How does an antibody grip a surface where acidic and basic side chains, hydrophobic patches and exposed backbone lie side by side? Each needs a different partner, and burying a polar group means replacing the water it loses. That was the problem posed by a site of helices and loops on an acyl-CoA thioester hydrolase from Crossiella.

The target sequence was: MPVYITQVRPRWADMDVFHHVNHAAVVTLLEEARAGLLFVQAARLGFAELSNGLVLSRLEVDYKGQLRYTGGEVYAEVSIENLRHASFVVRHTLHTGANAEDPVAVTARTTLVPFDVSAQRPRRLSGAEREFLAGYQVGESVG

The starting antibody Fv was: VH: QITLKESGPTLVKPTQTLTLTCTVSGFSLTSYGVHWIRQPPGKALEWLGVIYMLGNTRYNAAFMSRLTITKDNSKNQVVLTMNNMDPVDTATYYCARLGSDGVGFLYWGQGTLVTVSS VL: DIQMTQSPSSLSASVGDRVTITCKASQDIEDELAWYQQKPGKAPKLLIYDATSRFTGVPDRFSGSGYGTDFTFTISSLQPEDIATYFCQQNDPRSLTFGQGTKLEIK

A model of the two together, with the target as the first chain:
């Protein structure tokens, strides 16, 4: 199954008075989940190419259930969709608790564009970057 | 110099399991995926699957019930295992790697012909 | 899966002729298409990538064109050493698929 599994930890400060994670804090948790794949795992392989930067061009979030503070971590899944030469979509799922069996609370998609910081323009993914991301790609390609 | 070389049996009986080894040189298995591709005599190439840098795999849906790809990074070896061989599986089996810019399959092994017959 | 339909299946031409081979994809693949040459008993050799880009060292007589679903491979002036089978291949990493091949012979 081409899914990156990770855990993210809501903070006490992220909660409203009813112990629900506020909508803006959910976006931060989504970013932490995808960073585990795109930066942490990639760095362990020595991929200098991904350190050239990524620009977020679109974020879509669907709030399906309540994410509550429990003092623990929540189960998250990250995968890649629509992998192109110069863009890709990251799919996220956050669950209500630490286990895969806990209900889905949030789903999200971010569109990312590789960026050449020195040239200040979008760039194409390298072959190595494409293969790394392809290892987590789900769904059929849409041409 | 980037090289790939397939090794293993050239004759397999129906129902038996095929095991082929791809030995690579000139690159690290932690930096590139290695693909398996076969070609039945006189027919088109068929992509079988890939093992990626972190050891995750993807298989062609037509073969995934009988196909396993594993690797040993320290030995520079990628292993194809295909169960329940049938005469229609007679083909030349290649291991291959994409070019560094993702330009297509730039590096191929010489291929090994595997014949499946009683 | 993305189906690749290649035509013709075989072709006979004279030295110096212009040769054209086509590939059609069942879905839009943008420019993610490669062309290979394969001689008998040998592994395929990459000629064209990203639909139009010639790989290093490939003679100028080989070219590719197209975008989306319809792609063309051309040999501008056929040479005797160009006897081979030619394949297209789409590059979607989830479902790598090849055309059926075109066997090219010299009259």

Every structure and every verdict on binding here was computed, not measured. Numbering runs sequentially along each chain; antibody residues are marked heavy or light, and all others belong to the target. Each round was compared with the template, meaning the best design up to that point.

## Round 1: light 91

Light N91->D left the antibody's predicted hold on the target about as it was. In CDR-L3, the asparagine had only grazed target R130. The aspartate formed a salt bridge and a backbone hydrogen bond with R130 and hydrogen-bonded to H85. These attractive contacts brought no clear gain, perhaps because desolvating a charge is costly, and the template kept its asparagine.

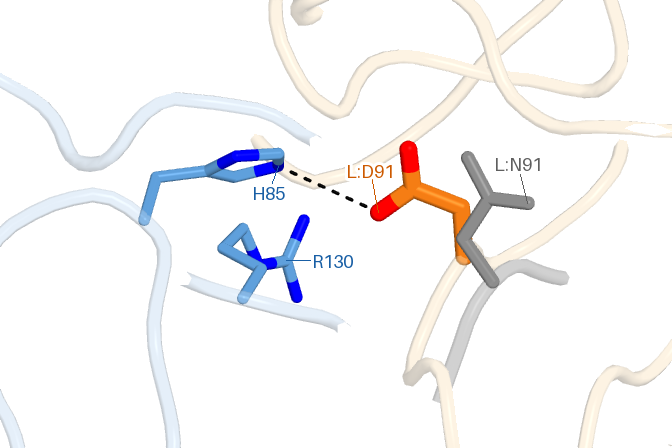
Light N91->D beside target H85 and R130, with the old side chain gray, the new one orange and target residues blue. Only one of the repeated predictions is pictured each time, with dashes for its possible hydrogen bonds; some don't hold up in repeat predictions, and the text doesn't count them.

## Round 2: heavy 32, 54 and 58

The thing to know about heavy Y32->H, L54->V and R58->L is that together they greatly weakened the predicted interaction. The tyrosine had brushed target E131, the leucine had rested on L45 and F132, and the arginine had hydrogen-bonded to the backbone of A134 and Q137. Leucine's side chain cannot replace those bonds, but the variant could not be placed reliably, so blame could not be assigned.

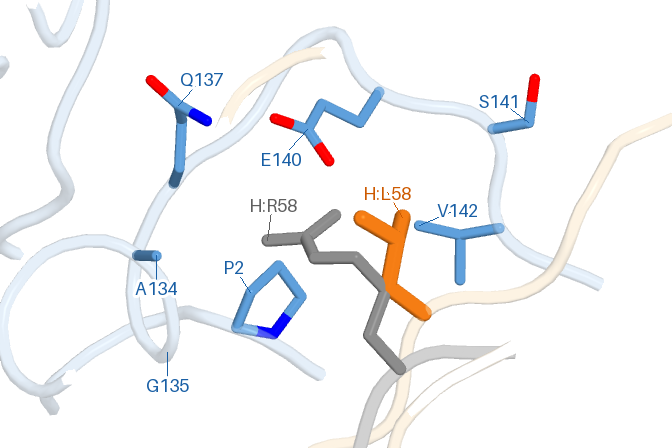
Heavy R58->L among target residues including A134, G135 and Q137.

## Round 3: heavy 52, 54 and 101

With heavy Y52->I, L54->H and D101->G in place, the antibody was expected to bind far worse. The tyrosine had covered target E131, A134 and G135, the leucine had met L45 and F132, and the aspartate had scarcely reached G127. No trustworthy pose emerged to explain the loss, and the starting design remained the template.

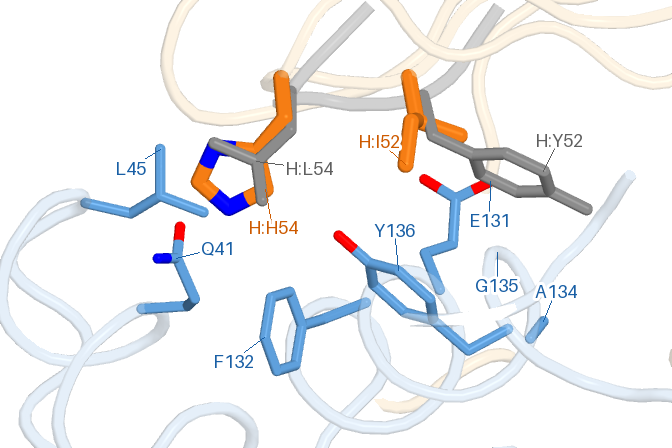
Heavy L54->H and Y52->I, laid onto the earlier design's pose, near target L45, E131, F132, A134 and G135.

## Round 4: heavy 102

Heavy G102->V tightened the modelled hold and entered the template. Like the glycine, this CDR-H3 valine hardly touched target G127. Nearby, however, heavy S100 and D101 gained backbone-to-backbone hydrogen bonds with A128 and G127, respectively, suggesting that valine steadied the loop. Farther away, heavy N56 settled against G135, while heavy M53 lost its contact with A128 and heavy R58 its bond to A134.

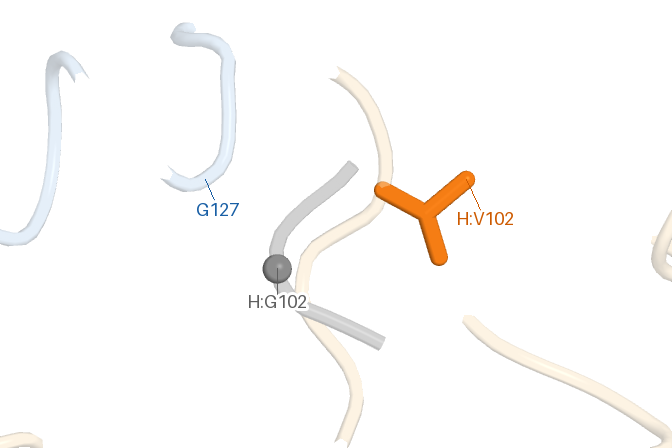
Heavy G102->V beside target G127.

## Round 5: heavy 56

Heavy N56->Q strengthened the predicted interaction and was carried forward. Both amides, in CDR-H2, lay against target G135 and hydrogen-bonded to its backbone. Elsewhere, light D1 lost contact with G143. Glutamine's extra reach may have eased the bonding geometry, but the contacts themselves did not explain the gain.

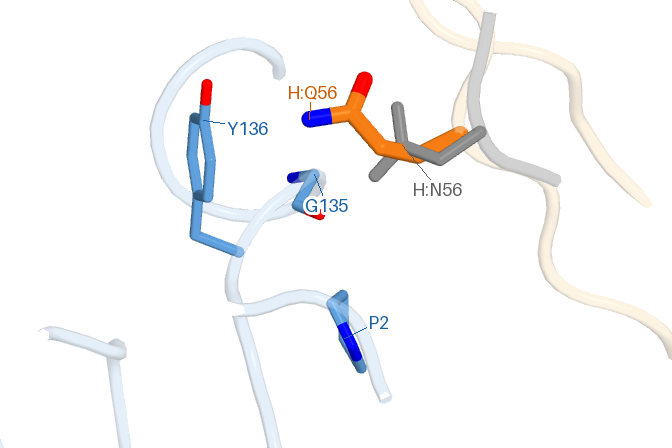
Heavy N56->Q near target P2, G135 and Y136.

## Round 6: heavy 56 again

With heavy Q56->I, the antibody was predicted to bind worse, so glutamine stayed. Isoleucine packed against target P2 and G135 but could not hydrogen-bond to the G135 backbone. Heavy R58 regained its bond to A134, and heavy D101 lost its bond to G127. The likely lesson was that exposed backbone here preferred a polar partner to added hydrocarbon.

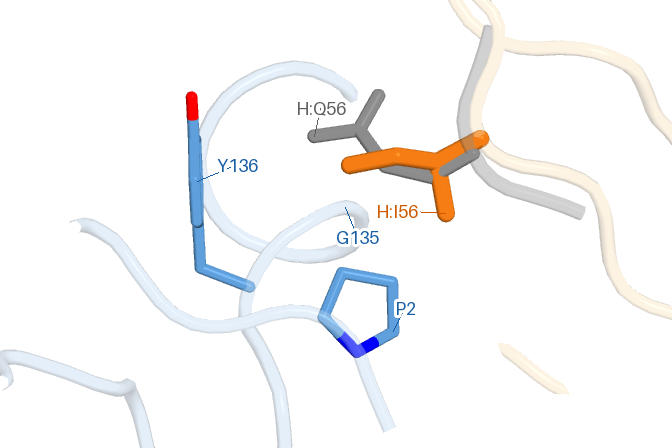
Heavy Q56->I near target P2, G135 and Y136.

## Round 7: heavy 35

Heavy H35->V left the computed hold far looser than the template's. The CDR-H1 histidine had hydrogen-bonded to target E131, which a short, nonpolar side chain cannot do. Depriving that carboxylate of a partner was a plausible cause, though the variant gave no dependable structure to confirm it.

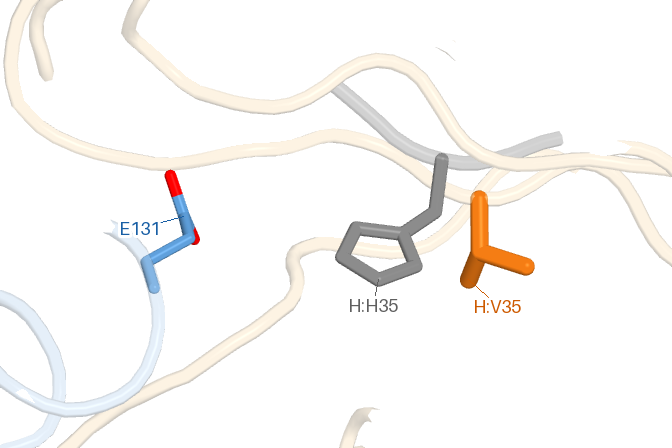
Heavy H35->V beside target E131.

## Round 8: heavy 53

The point about heavy M53->V is that it sharply weakened the modelled interaction. Methionine had nestled against target F47, E131 and F132, whereas valine merely skimmed L45. A long, flexible side chain apparently reached aromatic surface that a short, branched one could not, and methionine stayed.

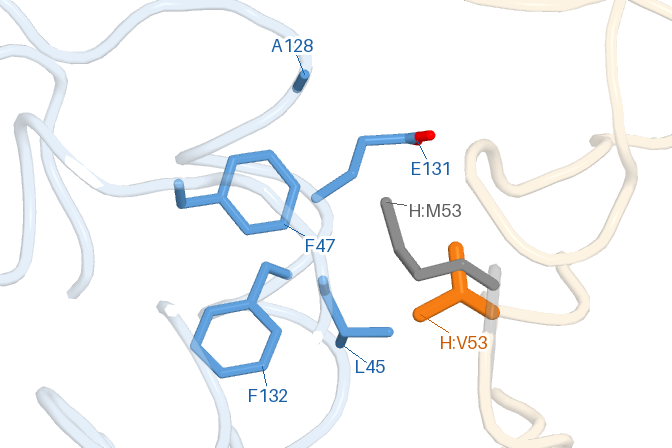
Heavy M53->V among target L45, F47, A128, E131 and F132.

## Round 9: heavy 52

With heavy Y52->E in place, predicted binding was far worse. Tyrosine had spanned target E131, A134 and G135, but glutamate touched only E131, setting acid beside acid. Heavy R58 also lost its bond to the Q137 backbone. Repulsion and reduced packing probably both contributed, and the template stood.

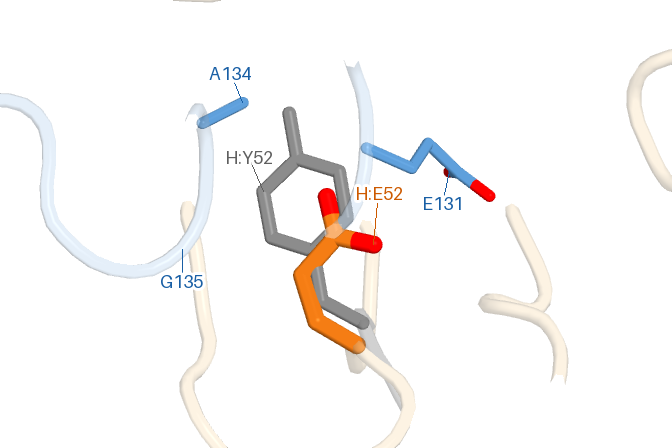
Heavy Y52->E beside target E131, A134 and G135.

## Round 10: heavy 101

Heavy D101->E left the predicted grip essentially unchanged and was not kept. Either residue hydrogen-bonded to target G127 backbone to backbone, which probably explained why side-chain length mattered so little. Heavy S100 added a backbone hydrogen bond to S126 without evident benefit.

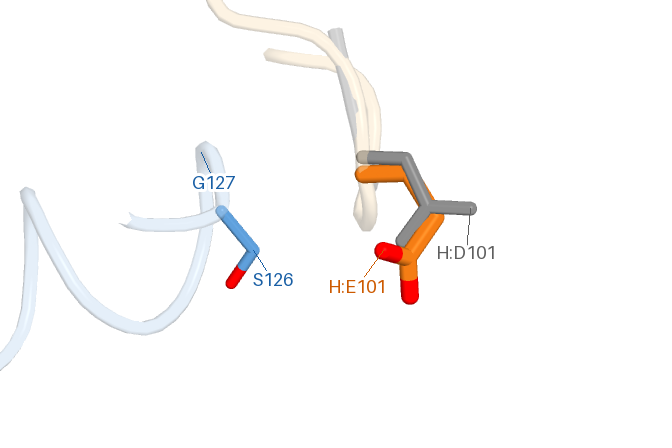
Heavy D101->E near target S126 and G127.

## Round 11: heavy 100

Heavy S100->G made little difference to the computed interaction, and the template kept serine. Glycine preserved the main-chain bonds to target G127 and A128, so the hydroxyl seemed dispensable. Heavy L98 gained packing against G127, while heavy D101 lost its bond there.

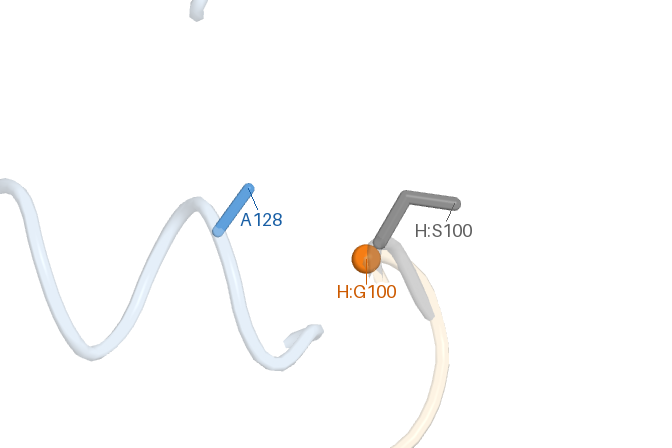
Heavy S100->G beside target A128.

## Round 12: heavy 54 and 100, light 91

With heavy L54->E, heavy S100->A and light N91->D together, the antibody was expected to bind better, and all three joined the template. At heavy 54, leucine had lain against target L45 and Y136. Glutamate kept that packing, added F132, and hydrogen-bonded to Q41 and Y136, apparently suiting a hydrophobic patch with a polar rim. The alanine retained serine's backbone bonds to G127 and A128.

At light 91, aspartate kept the backbone hydrogen bond that asparagine by then made with R130, added a salt bridge to it, and both packed against and hydrogen-bonded to H85. Heavy V103 and light D50 also engaged H85, while light E32 lost its hydrogen bond to H85 and its salt bridge with R130. No single change could take the credit, and light N91->D alone had been neutral on the starting design.

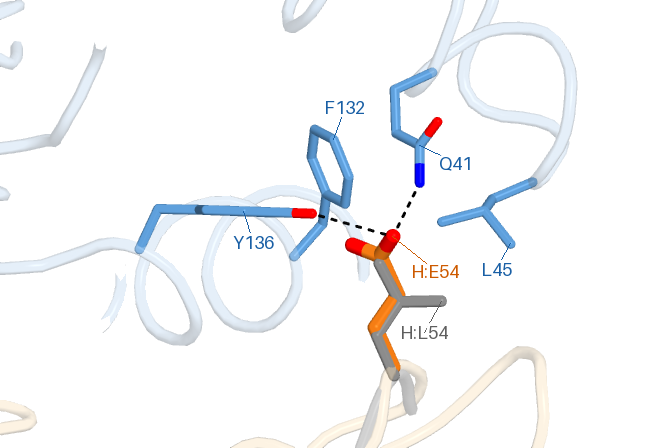
Heavy L54->E among target Q41, L45, F132 and Y136.

## Round 13: heavy 102 again

Heavy V102->G loosened the predicted hold, so valine stayed. Valine had only brushed target G127, and glycine only brushed S126 and G127. Yet heavy A100 and D101 lost their respective backbone bonds to A128 and G127, and heavy V103 left H85, although heavy M53 regained A128. This mirrored round 4, again suggesting that valine acted through the shape of the loop.

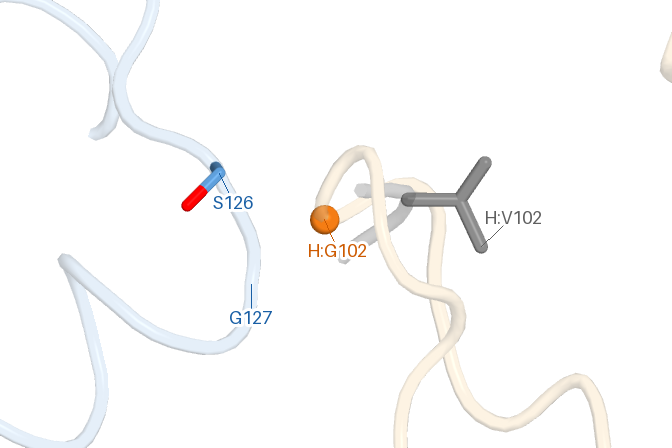
Heavy V102->G near target S126 and G127.

## Round 14: heavy 52 again

On this template, heavy Y52->E weakened the modelled interaction and was set aside. Glutamate again gave up tyrosine's contacts with target A134 and G135 and brought its charge close to E131. Heavy R58 traded its Q137 backbone bond for one to A134, light R94 bonded to the G139 backbone, and heavy E54 lost F132. The new bonds evidently could not offset the repulsion and lost packing.

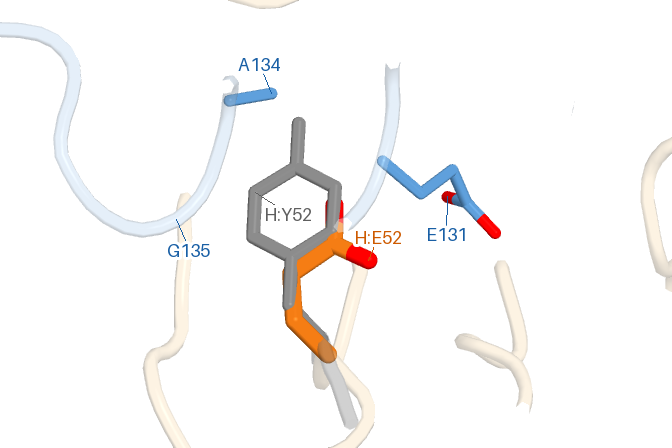
Heavy Y52->E beside target E131, A134 and G135.

## The design and its lessons

The best design came from round 12 and was predicted to bind far better than the start. It carried heavy L54->E, N56->Q, S100->A and G102->V, plus light N91->D.

Its sequence was: VH: QITLKESGPTLVKPTQTLTLTCTVSGFSLTSYGVHWIRQPPGKALEWLGVIYMEGQTRYNAAFMSRLTITKDNSKNQVVLTMNNMDPVDTATYYCARLGADVVGFLYWGQGTLVTVSS VL: DIQMTQSPSSLSASVGDRVTITCKASQDIEDELAWYQQKPGKAPKLLIYDATSRFTGVPDRFSGSGYGTDFTFTISSLQPEDIATYFCQQDDPRSLTFGQGTKLEIK

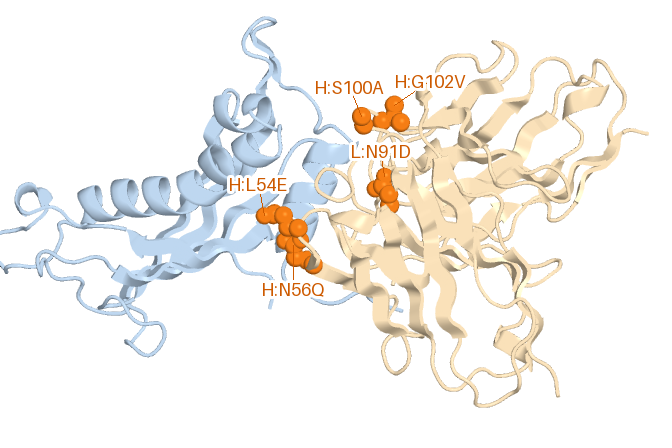
The whole final complex, with the target pale blue, the antibody pale orange and side chains that differ from the start as orange spheres.

What did this target want? The predictions favored a heavy chain fitted around the helix bearing target E131: a hydrogen-bonding histidine at heavy 35, a broad aromatic at heavy 52 and a long hydrophobe at heavy 53. Exposed target backbone was met by polar side chains, with glutamine the best of those tried at heavy 56, and arginine at heavy 58. CDR-H3 bonded through its own backbone, tolerating modest changes at heavy 100 and 101 but preferring valine at heavy 102.

In the favored model, acids at light 30, 31, 32, 50 and 91 faced target R84, H85, R124 and R130, although light D91, like heavy E54, was favored only as part of a combination. The predictions argued against an acid at heavy 52, valine at heavy 35 or 53, isoleucine at heavy 56 and glycine at heavy 102.